The target is a bacterial BFN domain-containing protein: MNNMIEVFVKGIAVDEDNNHIVLLSDREETKVLPIVIGPIEAMAILMNMQGVAPNRPLTHNLLKNLLDLLGAEVEQVIITNIKDNVYYANLYVRHDKYNYEVDSRPSDAIALAVAYNAPIYMDMKLTEFTVNPSDLNVERQ

The starting design is a 66-residue minibinder: RKRLFLILAVFPDDDGGGFDLEMRPIDSTDPDDYTNYALDRAGNMRELDPAESAAADAAFDARAAQ

Folding the sequences together gives this model.
Amino acid sequence: MNNMIEVFVKGIAVDEDNNHIVLLSDREETKVLPIVIGPIEAMAILMNMQGVAPNRPLTHNLLKNLLDLLGAEVEQVIITNIKDNVYYANLYVRHDKYNYEVDSRPSDAIALAVAYNAPIYMDMKLTEFTVNPSDLNVERQ
Amino acid sequence: RKRLFLILAVFPDDDGGGFDLEMRPIDSTDPDDYTNYALDRAGNMRELDPAESAAADAAFDARAAQ
């Protein structure tokens, strides 16, 4: 049974309190899961999406370099759950003929997924936390 | 209810470990309705002044032309 929905990084938004928010949308762009993340992790995601390389590696660049050196790669990421307003993710790593499931912050998992061009999924139960794209800025005064 | 701004572009700073950001209100359709910001390594943001913003725009235009 497939309980997962593939999602895509729509972009990074910033609110009035300078919270950085990664926007994950379904393929049809009818649902968006907003996840608050750290600003540096948001820059890592955005730079990987735009093909921009920093002069010195960010932590996620170093992680990818180490995985590559060892002959491993990220195959997929799943946003699995929310508990007490904290989102959880699993990072799926393949090395040789073995597969590893690694607990991860969504921000780290997403940054690596973009770097490896790996698919991102969310558990179907998280659809109740999604919004319509038109509602992203709905309460203007 | 909080207003959202979409990040349109990011440029890493050569020396400081920070970033220059181009942002626009998420509901804006005006292509000139953007503002440049600096984000430092600690997560602090500030709006660029006009001279800084002009330099950032020039660097962005130079990269886009490549």
């Amino acid at each position: 049974m497939n309980n997962m929905i593939e999602v895509f990084v729509k972009g990074i938004a910033v609110d009035e309190d300078n919270n950085h928010i990664v926007l994950l949308s379904d393929r049809e762009e009818t649902k968006v899961l907003p996840i608050v993340i750290g600003p540096i992790e948001a820059m890592a995601i955005l730079m990987n999406m735009q093909g921009v390389a920093p002069n010195r590696p960010l932590t996620h660049n170093l992680l990818k370099n180490l995985l590559d050196l060892l002959g491993a790669e990220v195959e997929q990421v799943i946003i699995t759950n929310i508990k007490d307003n904290v989102y959880y993710a699993n990072l799926y790593v393949r090395h040789d003929k073995y597969n590893y499931e690694v607990d991860s912050r969504p921000s780290d998992a997403i940054a690596l997924a973009v770097a490896y061009n790996a698919p991102i999924y969310m558990d179907m139960k998280l659809t109740e936390f999604t919004v319509n794209p038109s509602d992203l800025n709905v309460e203007r005064q | 209810r909080k207003r959202l701004f979409l990040i349109l572009a990011v440029f890493p700073d050569d020396d400081g470990g920070g970033f220059d950001l181009e942002m626009r209100p998420i509901d804006s359709t005006d292509p000139d309705d953007y503002t440049n910001y600096a984000l430092d390594r600690a997560g602090n943001m500030r709006e660029l002044d006009p001279a800084e913003s002009a330099a950032a725009d020039a660097a962005f235009d130079a990269r886009a032309a490549q």

The binder's first strand pairs with a target strand through backbone hydrogen bonds to the target's Ile12 and Val14. Alongside, a target helix presents the nonpolar Met43, Leu46 and Met47. An acidic target loop, Asp15 to Asp17, flanks the site, as does a loop carrying Val52 and Asn55.

Every structure and binding effect described here is computed rather than measured. Each design is compared with the reference, the best design so far, and all changes are in the binder.

## Design 1: R1M, M45L

Q: What happens when Arg1 becomes methionine and Met45 becomes leucine?

A: The pair is predicted to be neutral, so the start remains the reference. Arg1 lies against the target's Val138, Glu139 and Arg140, whereas Met1 meets target Pro34. Leu45, on the fourth strand, keeps methionine's contact with target Asn18.

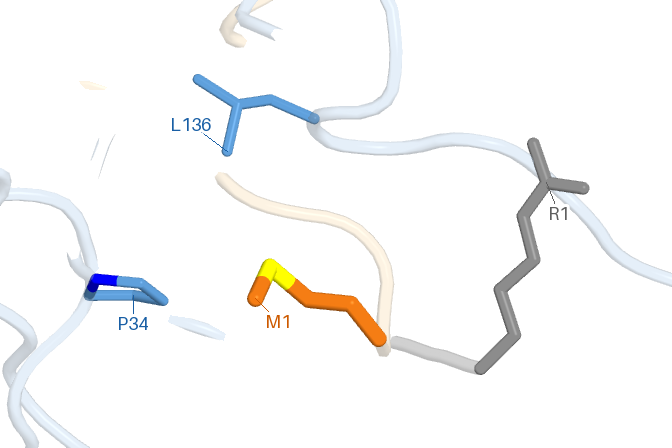
R1M near target Pro34 and Leu136, with the old binder laid onto the new pose, the old side chain gray, the new one orange and target residues blue. The close-ups each come from a single predicted structure, whose polar contacts are dashed; the text follows the consensus of the predictions, so the two can differ.

## Design 2: K2Y, I7E

Q: How does tyrosine at loop position 2 fare with glutamate at first-strand position 7?

A: The design underperforms badly in silico and is dropped. In the reference, Lys2 forms a salt bridge with target Asp17, and Ile7 nestles among target Ile12, Val14 and Leu46. The variant cannot be placed reliably. Burying a charge in that greasy patch is a likely cause, though neither change is tested alone.

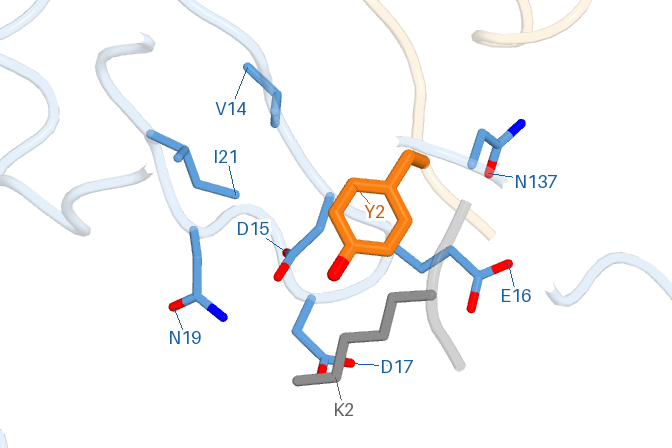
K2Y laid onto the earlier pose, near target Asp15, Glu16 and Asp17.

## Design 3: F19Q

Q: What if Phe19, on the second strand, becomes glutamine?

A: The change is predicted to be deleterious, and Phe19 stays. Its ring touches target Met43, Met47 and Leu58, while glutamine reaches only the methionines. Contacts shift elsewhere too, with binder Pro12 leaving target Pro54. A polar amide is probably a poorer cover for this hydrophobic surface.

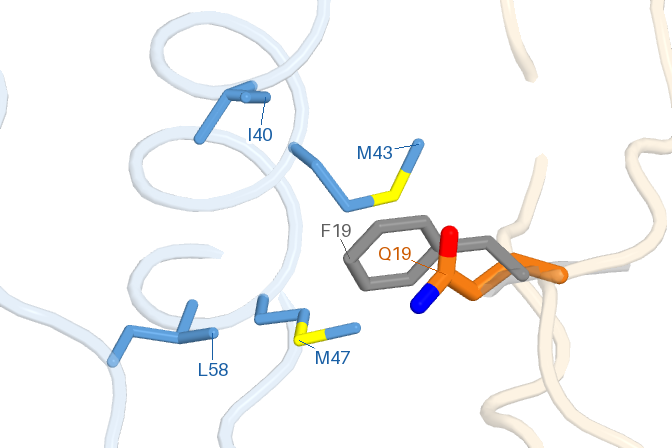
F19Q beside target Ile40, Met43, Met47 and Leu58.

## Design 4: L21F, D27P

Q: What comes of phenylalanine at second-strand position 21 and proline at loop position 27?

A: Together they are predicted to be strongly deleterious, and both are discarded. Phe21 still meets target Met43, and Pro27 settles against target Asn137, but binder Pro12 loses target Val52 and binder Ile26 loses target Leu136. Either the bulkier ring or the stiffer loop could be shifting the fit.

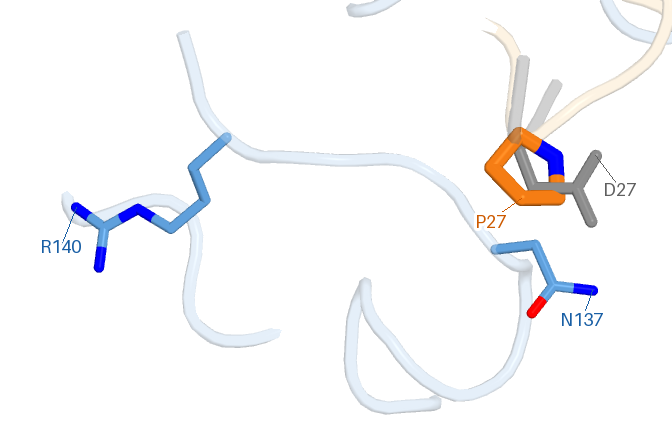
D27P with target Asn137 and Arg140.

## Design 5: D13A, R41F, R63F

Q: What is the effect of trading Asp13 for alanine, and Arg41 and Arg63 for phenylalanines?

A: This design outperforms the start in silico and becomes the reference. Phe63, on the binder's helix, rests on target Val52, which arginine only grazes. In the loops, the backbone of Ala13 hydrogen-bonds to target Asn55 as binder Asp14 gives up a bond to it, and Phe41 merely brushes target Ile40 and Leu58. Nonpolar cover for Val52 plausibly helps, but the credit cannot be divided.

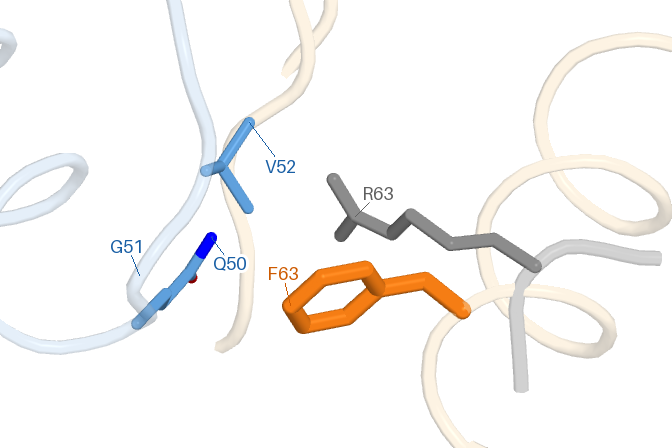
R63F with target Gln50, Gly51 and Val52.

## Design 6: K2I, M45L, F63H

Q: How do isoleucine at 2, leucine at 45 and histidine at 63 compare?

A: The set is predicted to be neutral and is not kept. Ile2 exchanges the salt bridge to target Asp17 for contact with target Arg140, and Leu45 leans on target Asn18. His63 still covers target Val52 and hydrogen-bonds to the backbone of target Gln50, suggesting that a more polar ring can serve here.

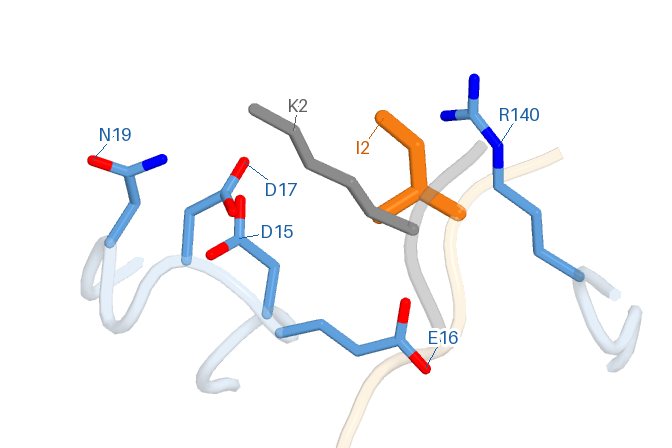
K2I with target Asp15, Glu16, Asp17 and Arg140.

## Design 7: K2E

Q: What does reversing the charge of Lys2 do?

A: The computed effect is neutral, and lysine stays. Glutamate loses the salt bridge and sits near the like charges of target Asp15, Glu16 and Asp17, touching Glu16. Water may screen charges at this edge, making both attraction and repulsion small.

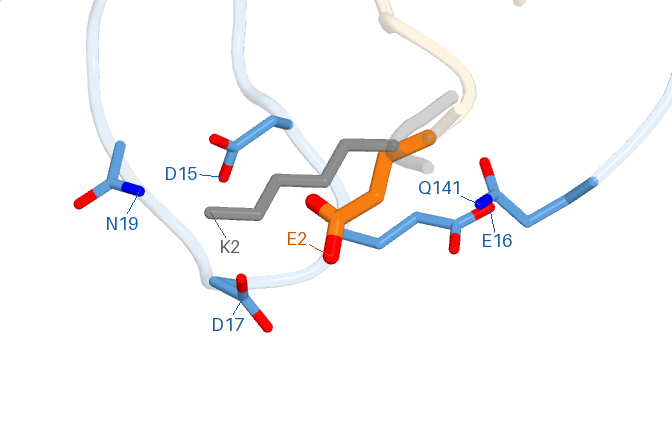
K2E beside target Asp15, Glu16 and Asp17.

## Design 8: M45L

Q: What does leucine at position 45 do on its own?

A: It ties with the reference in silico and is set aside. Met45 skims target Val14, Asn18 and His20, while leucine sits more firmly against Asn18. Extra nonpolar contact with a polar loop residue seems to be worth little.

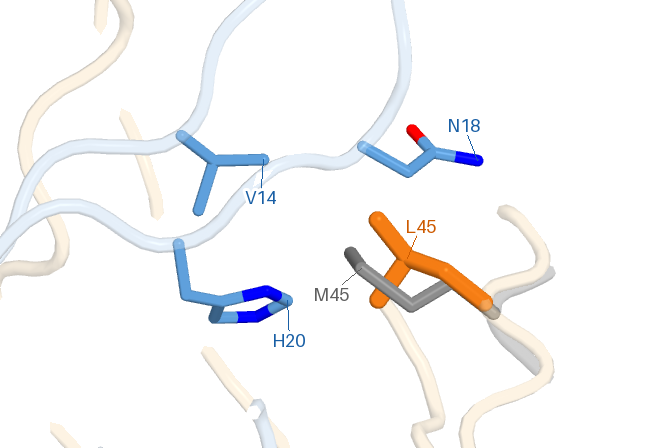
M45L with target Val14, Asn18 and His20.

## Design 9: I7V, F11R

Q: What if the first strand carries valine at 7 and arginine at 11?

A: The prediction is neutral, leaving the reference unchanged. Val7 loses target Val14 but keeps the backbone bond to target Ile12 and the packing against Ile12 and Leu46. Arg11 makes only glancing contact with target Val52, where phenylalanine rests. Valine probably preserves what matters at 7, being nonpolar and, like isoleucine, branched close to the backbone, a shape that suits strands.

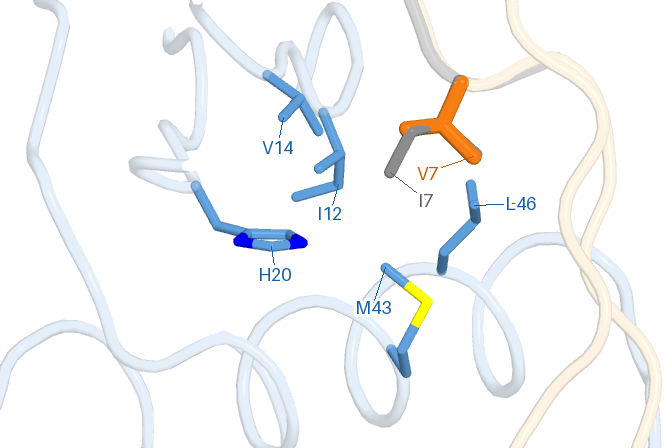
I7V among target Ile12, Val14 and Leu46.

## Design 10: I7L, L21D, D27V

Q: How does the binder respond to leucine at 7, aspartate at 21 and valine at 27?

A: It underperforms by a wide margin in silico, and the reference stands. No dependable pose emerges, so the new contacts are unknown. Leu21 normally lies on target Met43, making a charge there the leading suspect. Reshaping position 7 or removing Asp27's hydrogen bond to target Asn137 could also contribute.

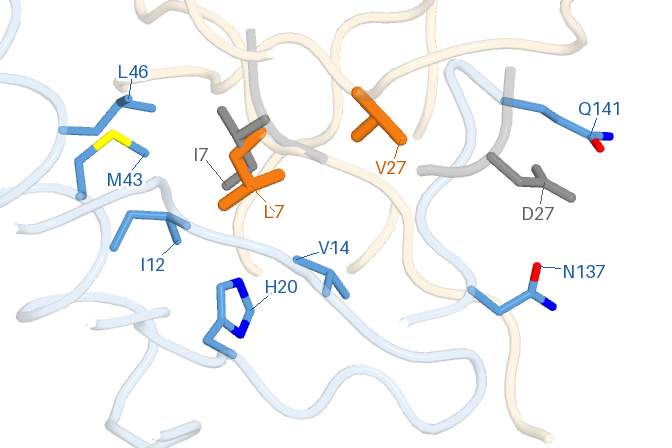
I7L and D27V with target Ile12, Val14, Leu46 and Asn137.

## Design 11: R1E, R3Q

Q: What happens when the N-terminal arginines become glutamate and glutamine?

A: The changes are predicted to be neutral and are not carried forward. Glu1 retains only a faint contact with target Glu139. Gln3 stays against target Glu16 and adds a hydrogen bond to target Arg140, while binder Lys2 loses its packing on the acidic loop. This tail appears able to rearrange at little cost.

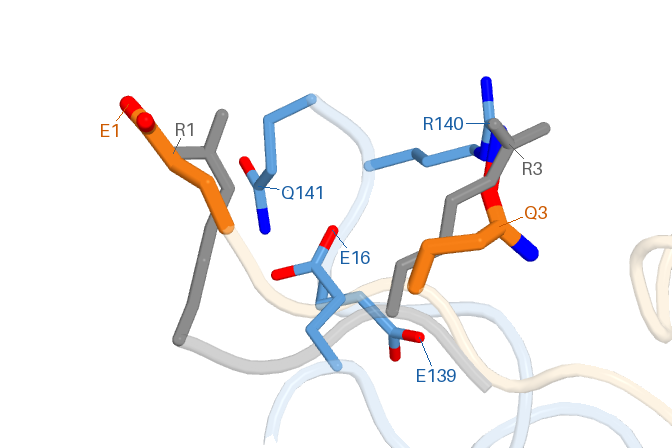
R3Q and R1E with target Glu16, Glu139 and Arg140.

## Design 12: D40V

Q: What if Asp40, on the third strand, becomes valine?

A: This single change is predicted to be strongly deleterious, so Asp40 stays. Aspartate hardly reaches target Ile40, and valine has no lasting target contact. The contacts do not explain so large an effect; perhaps Asp40 supports the binder's own fold.

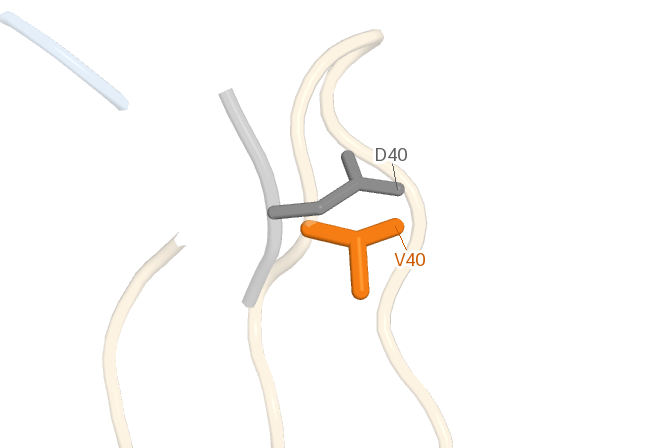
D40V, with no target residue close enough to be drawn.

## Design 13: F11L

Q: How does leucine compare with phenylalanine at position 11?

A: Leucine is predicted to be beneficial, and this design becomes the reference. Both side chains lie against target Val52, so the contacts offer no clear reason. Leucine may simply fit that spot more comfortably.

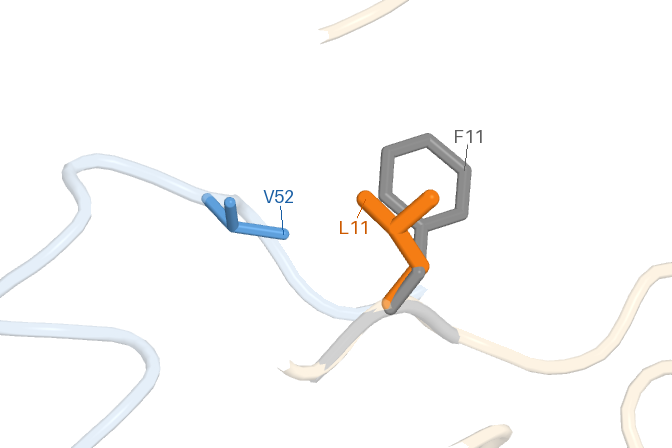
F11L beside target Val52.

## Design 14: L6E, D49T

Q: What follows from glutamate at first-strand position 6 and threonine at loop position 49?

A: In silico the design is level with the reference, which is retained. Either side chain at 6 only grazes target Ile12 and Ala13, and position 49 makes no stable target contact. Unlike its neighbor Ile7, residue 6 is scarcely part of the interface, which may be why it accepts a charge.

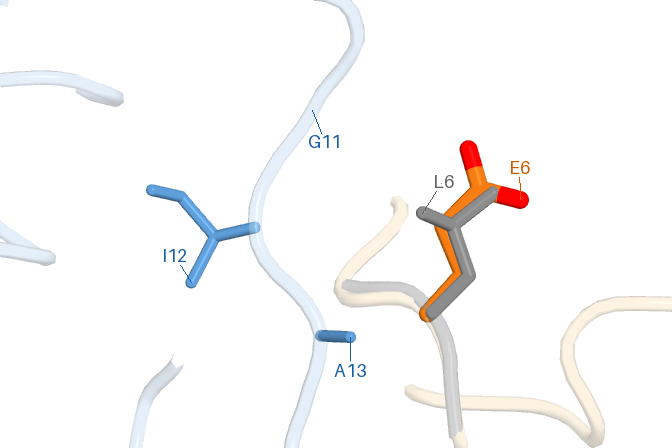
L6E with target Gly11, Ile12 and Ala13.

## Design 15: A9K, L21I

Q: What do lysine at first-strand position 9 and isoleucine at 21 bring?

A: The pair outperforms the reference in silico, and both changes are carried forward. Ile21 keeps leucine's contact with target Met43, and Lys9, like alanine, just brushes target Gln50. Elsewhere, the backbones of binder Leu8 and Gly43 gain hydrogen bonds to target Gln50 and Asn18 respectively, while binder Val10 leaves Met43. Isoleucine's preference for strands might help seat the sheet, but neither change is isolated.

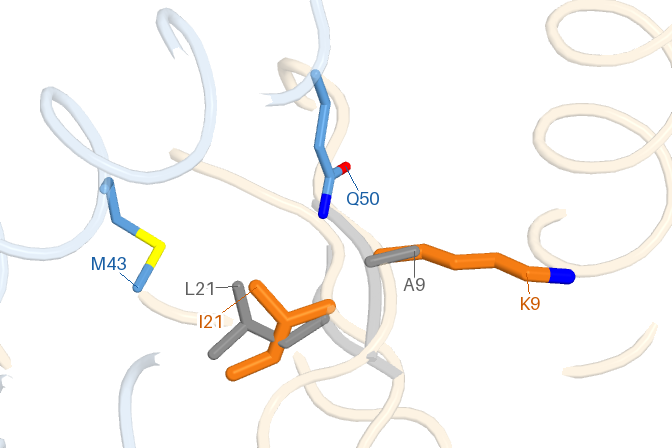
L21I and A9K with target Met43 and Gln50.

## Design 16: L4V

Q: What does shortening Leu4 to valine do?

A: A neutral effect is predicted, and Leu4 remains. Leucine presses on target Asp15, whereas valine touches it and its surroundings only lightly. Binder Arg3 gains a backbone hydrogen bond with target Glu16, which may offset the looser packing.

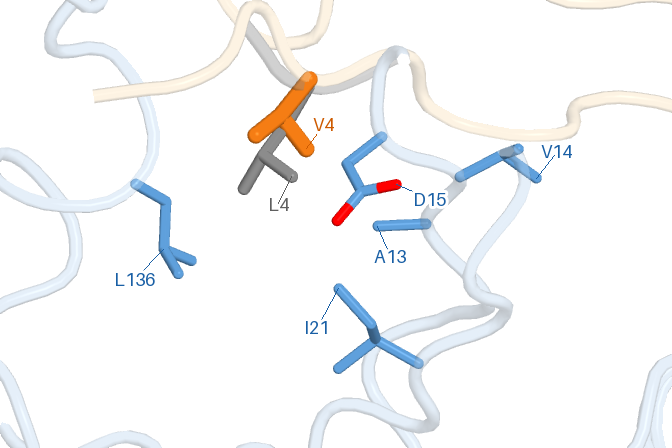
L4V near target Ala13, Val14, Asp15 and Leu136.

## Design 17: L6E, M23I, S28D

Q: How does glutamate at 6 combine with isoleucine at 23 and aspartate at 28?

A: The combination is predicted to be neutral, and the reference holds. Ile23, on the second strand, takes over methionine's contact with target Val14. Glu6 stays peripheral, and loop position 28 has no steady target partner, so the added charges probably go largely unfelt.

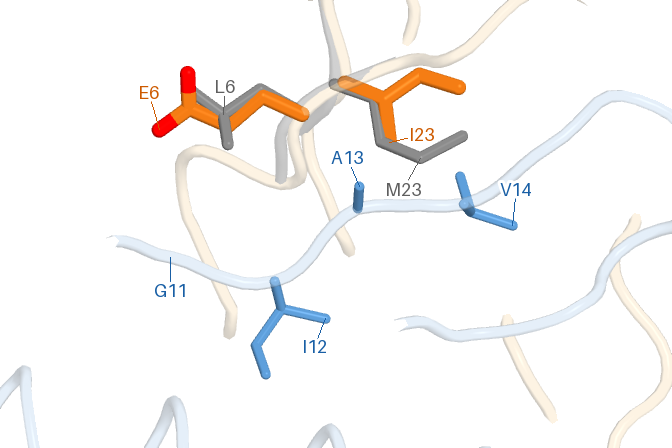
L6E and M23I with target Gly11, Ile12, Ala13 and Val14.

## Design 18: L6P, L8K, L39Q

Q: What if Leu6, Leu8 and Leu39 become proline, lysine and glutamine?

A: The design underperforms severely in silico and is dropped. Its placement is uncertain, so only the old contacts offer clues. Proline lacks a backbone NH and could distort the pairing strand, where Leu8's backbone also bonds to target Gln50. Gln39 puts a polar group where leucine covers target Pro39 and Met43. Any of the changes could contribute.

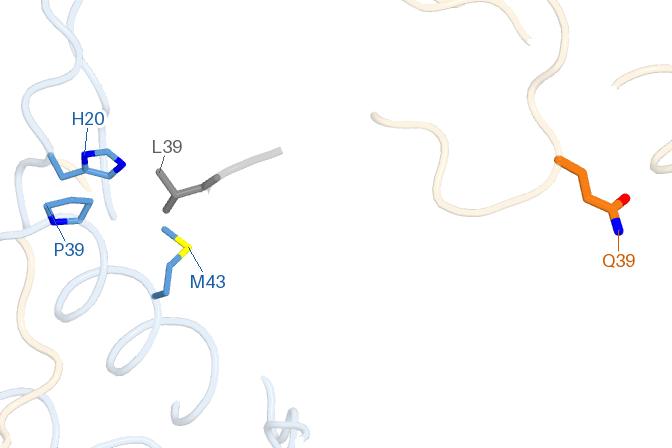
L39Q laid onto the earlier pose, near target His20, Pro39 and Met43.

## The overall best

Design 15 leads the series and far outperforms the start in silico, with a confidently modelled interface. It carries A9K, F11L, D13A, L21I, R41F and R63F.

Its sequence is: RKRLFLILKVLPADDGGGFDIEMRPIDSTDPDDYTNYALDFAGNMRELDPAESAAADAAFDAFAAQ

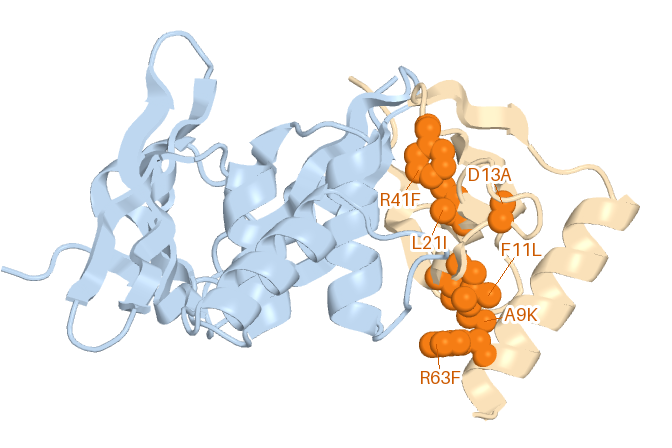
The whole final complex, with the target pale blue, the binder pale orange and side chains that differ from the start as orange spheres.

## What this target wants

The predictions favor an intact first strand, with binder Phe5 and Ile7 pairing backbone to backbone with target Val14 and Ile12. Position 7 suits isoleucine or valine against target Ile12 and Leu46. Binder Val10 and Pro12 extend the packing toward target Met47, though neither is varied here.

Around target Met43, the predictions favor nonpolar cover from the binder: phenylalanine at 19, isoleucine or leucine at 21, and leucine at 39. Near target Val52, they favor leucine at binder position 11 and, less certainly, a ring at 63. Of these preferences, only those at 11 and 19 rest on single changes.

The likely things to avoid are charge at binder positions 7 and 21, polar replacements at 19 and 39, proline in the pairing strand, and Phe21 combined with Pro27. Binder Asp40 is worth keeping despite its minimal contact. The N-terminal tail and position 45 accept several substitutions, and matching charges with the target's acidic loop appears to add little to predicted binding.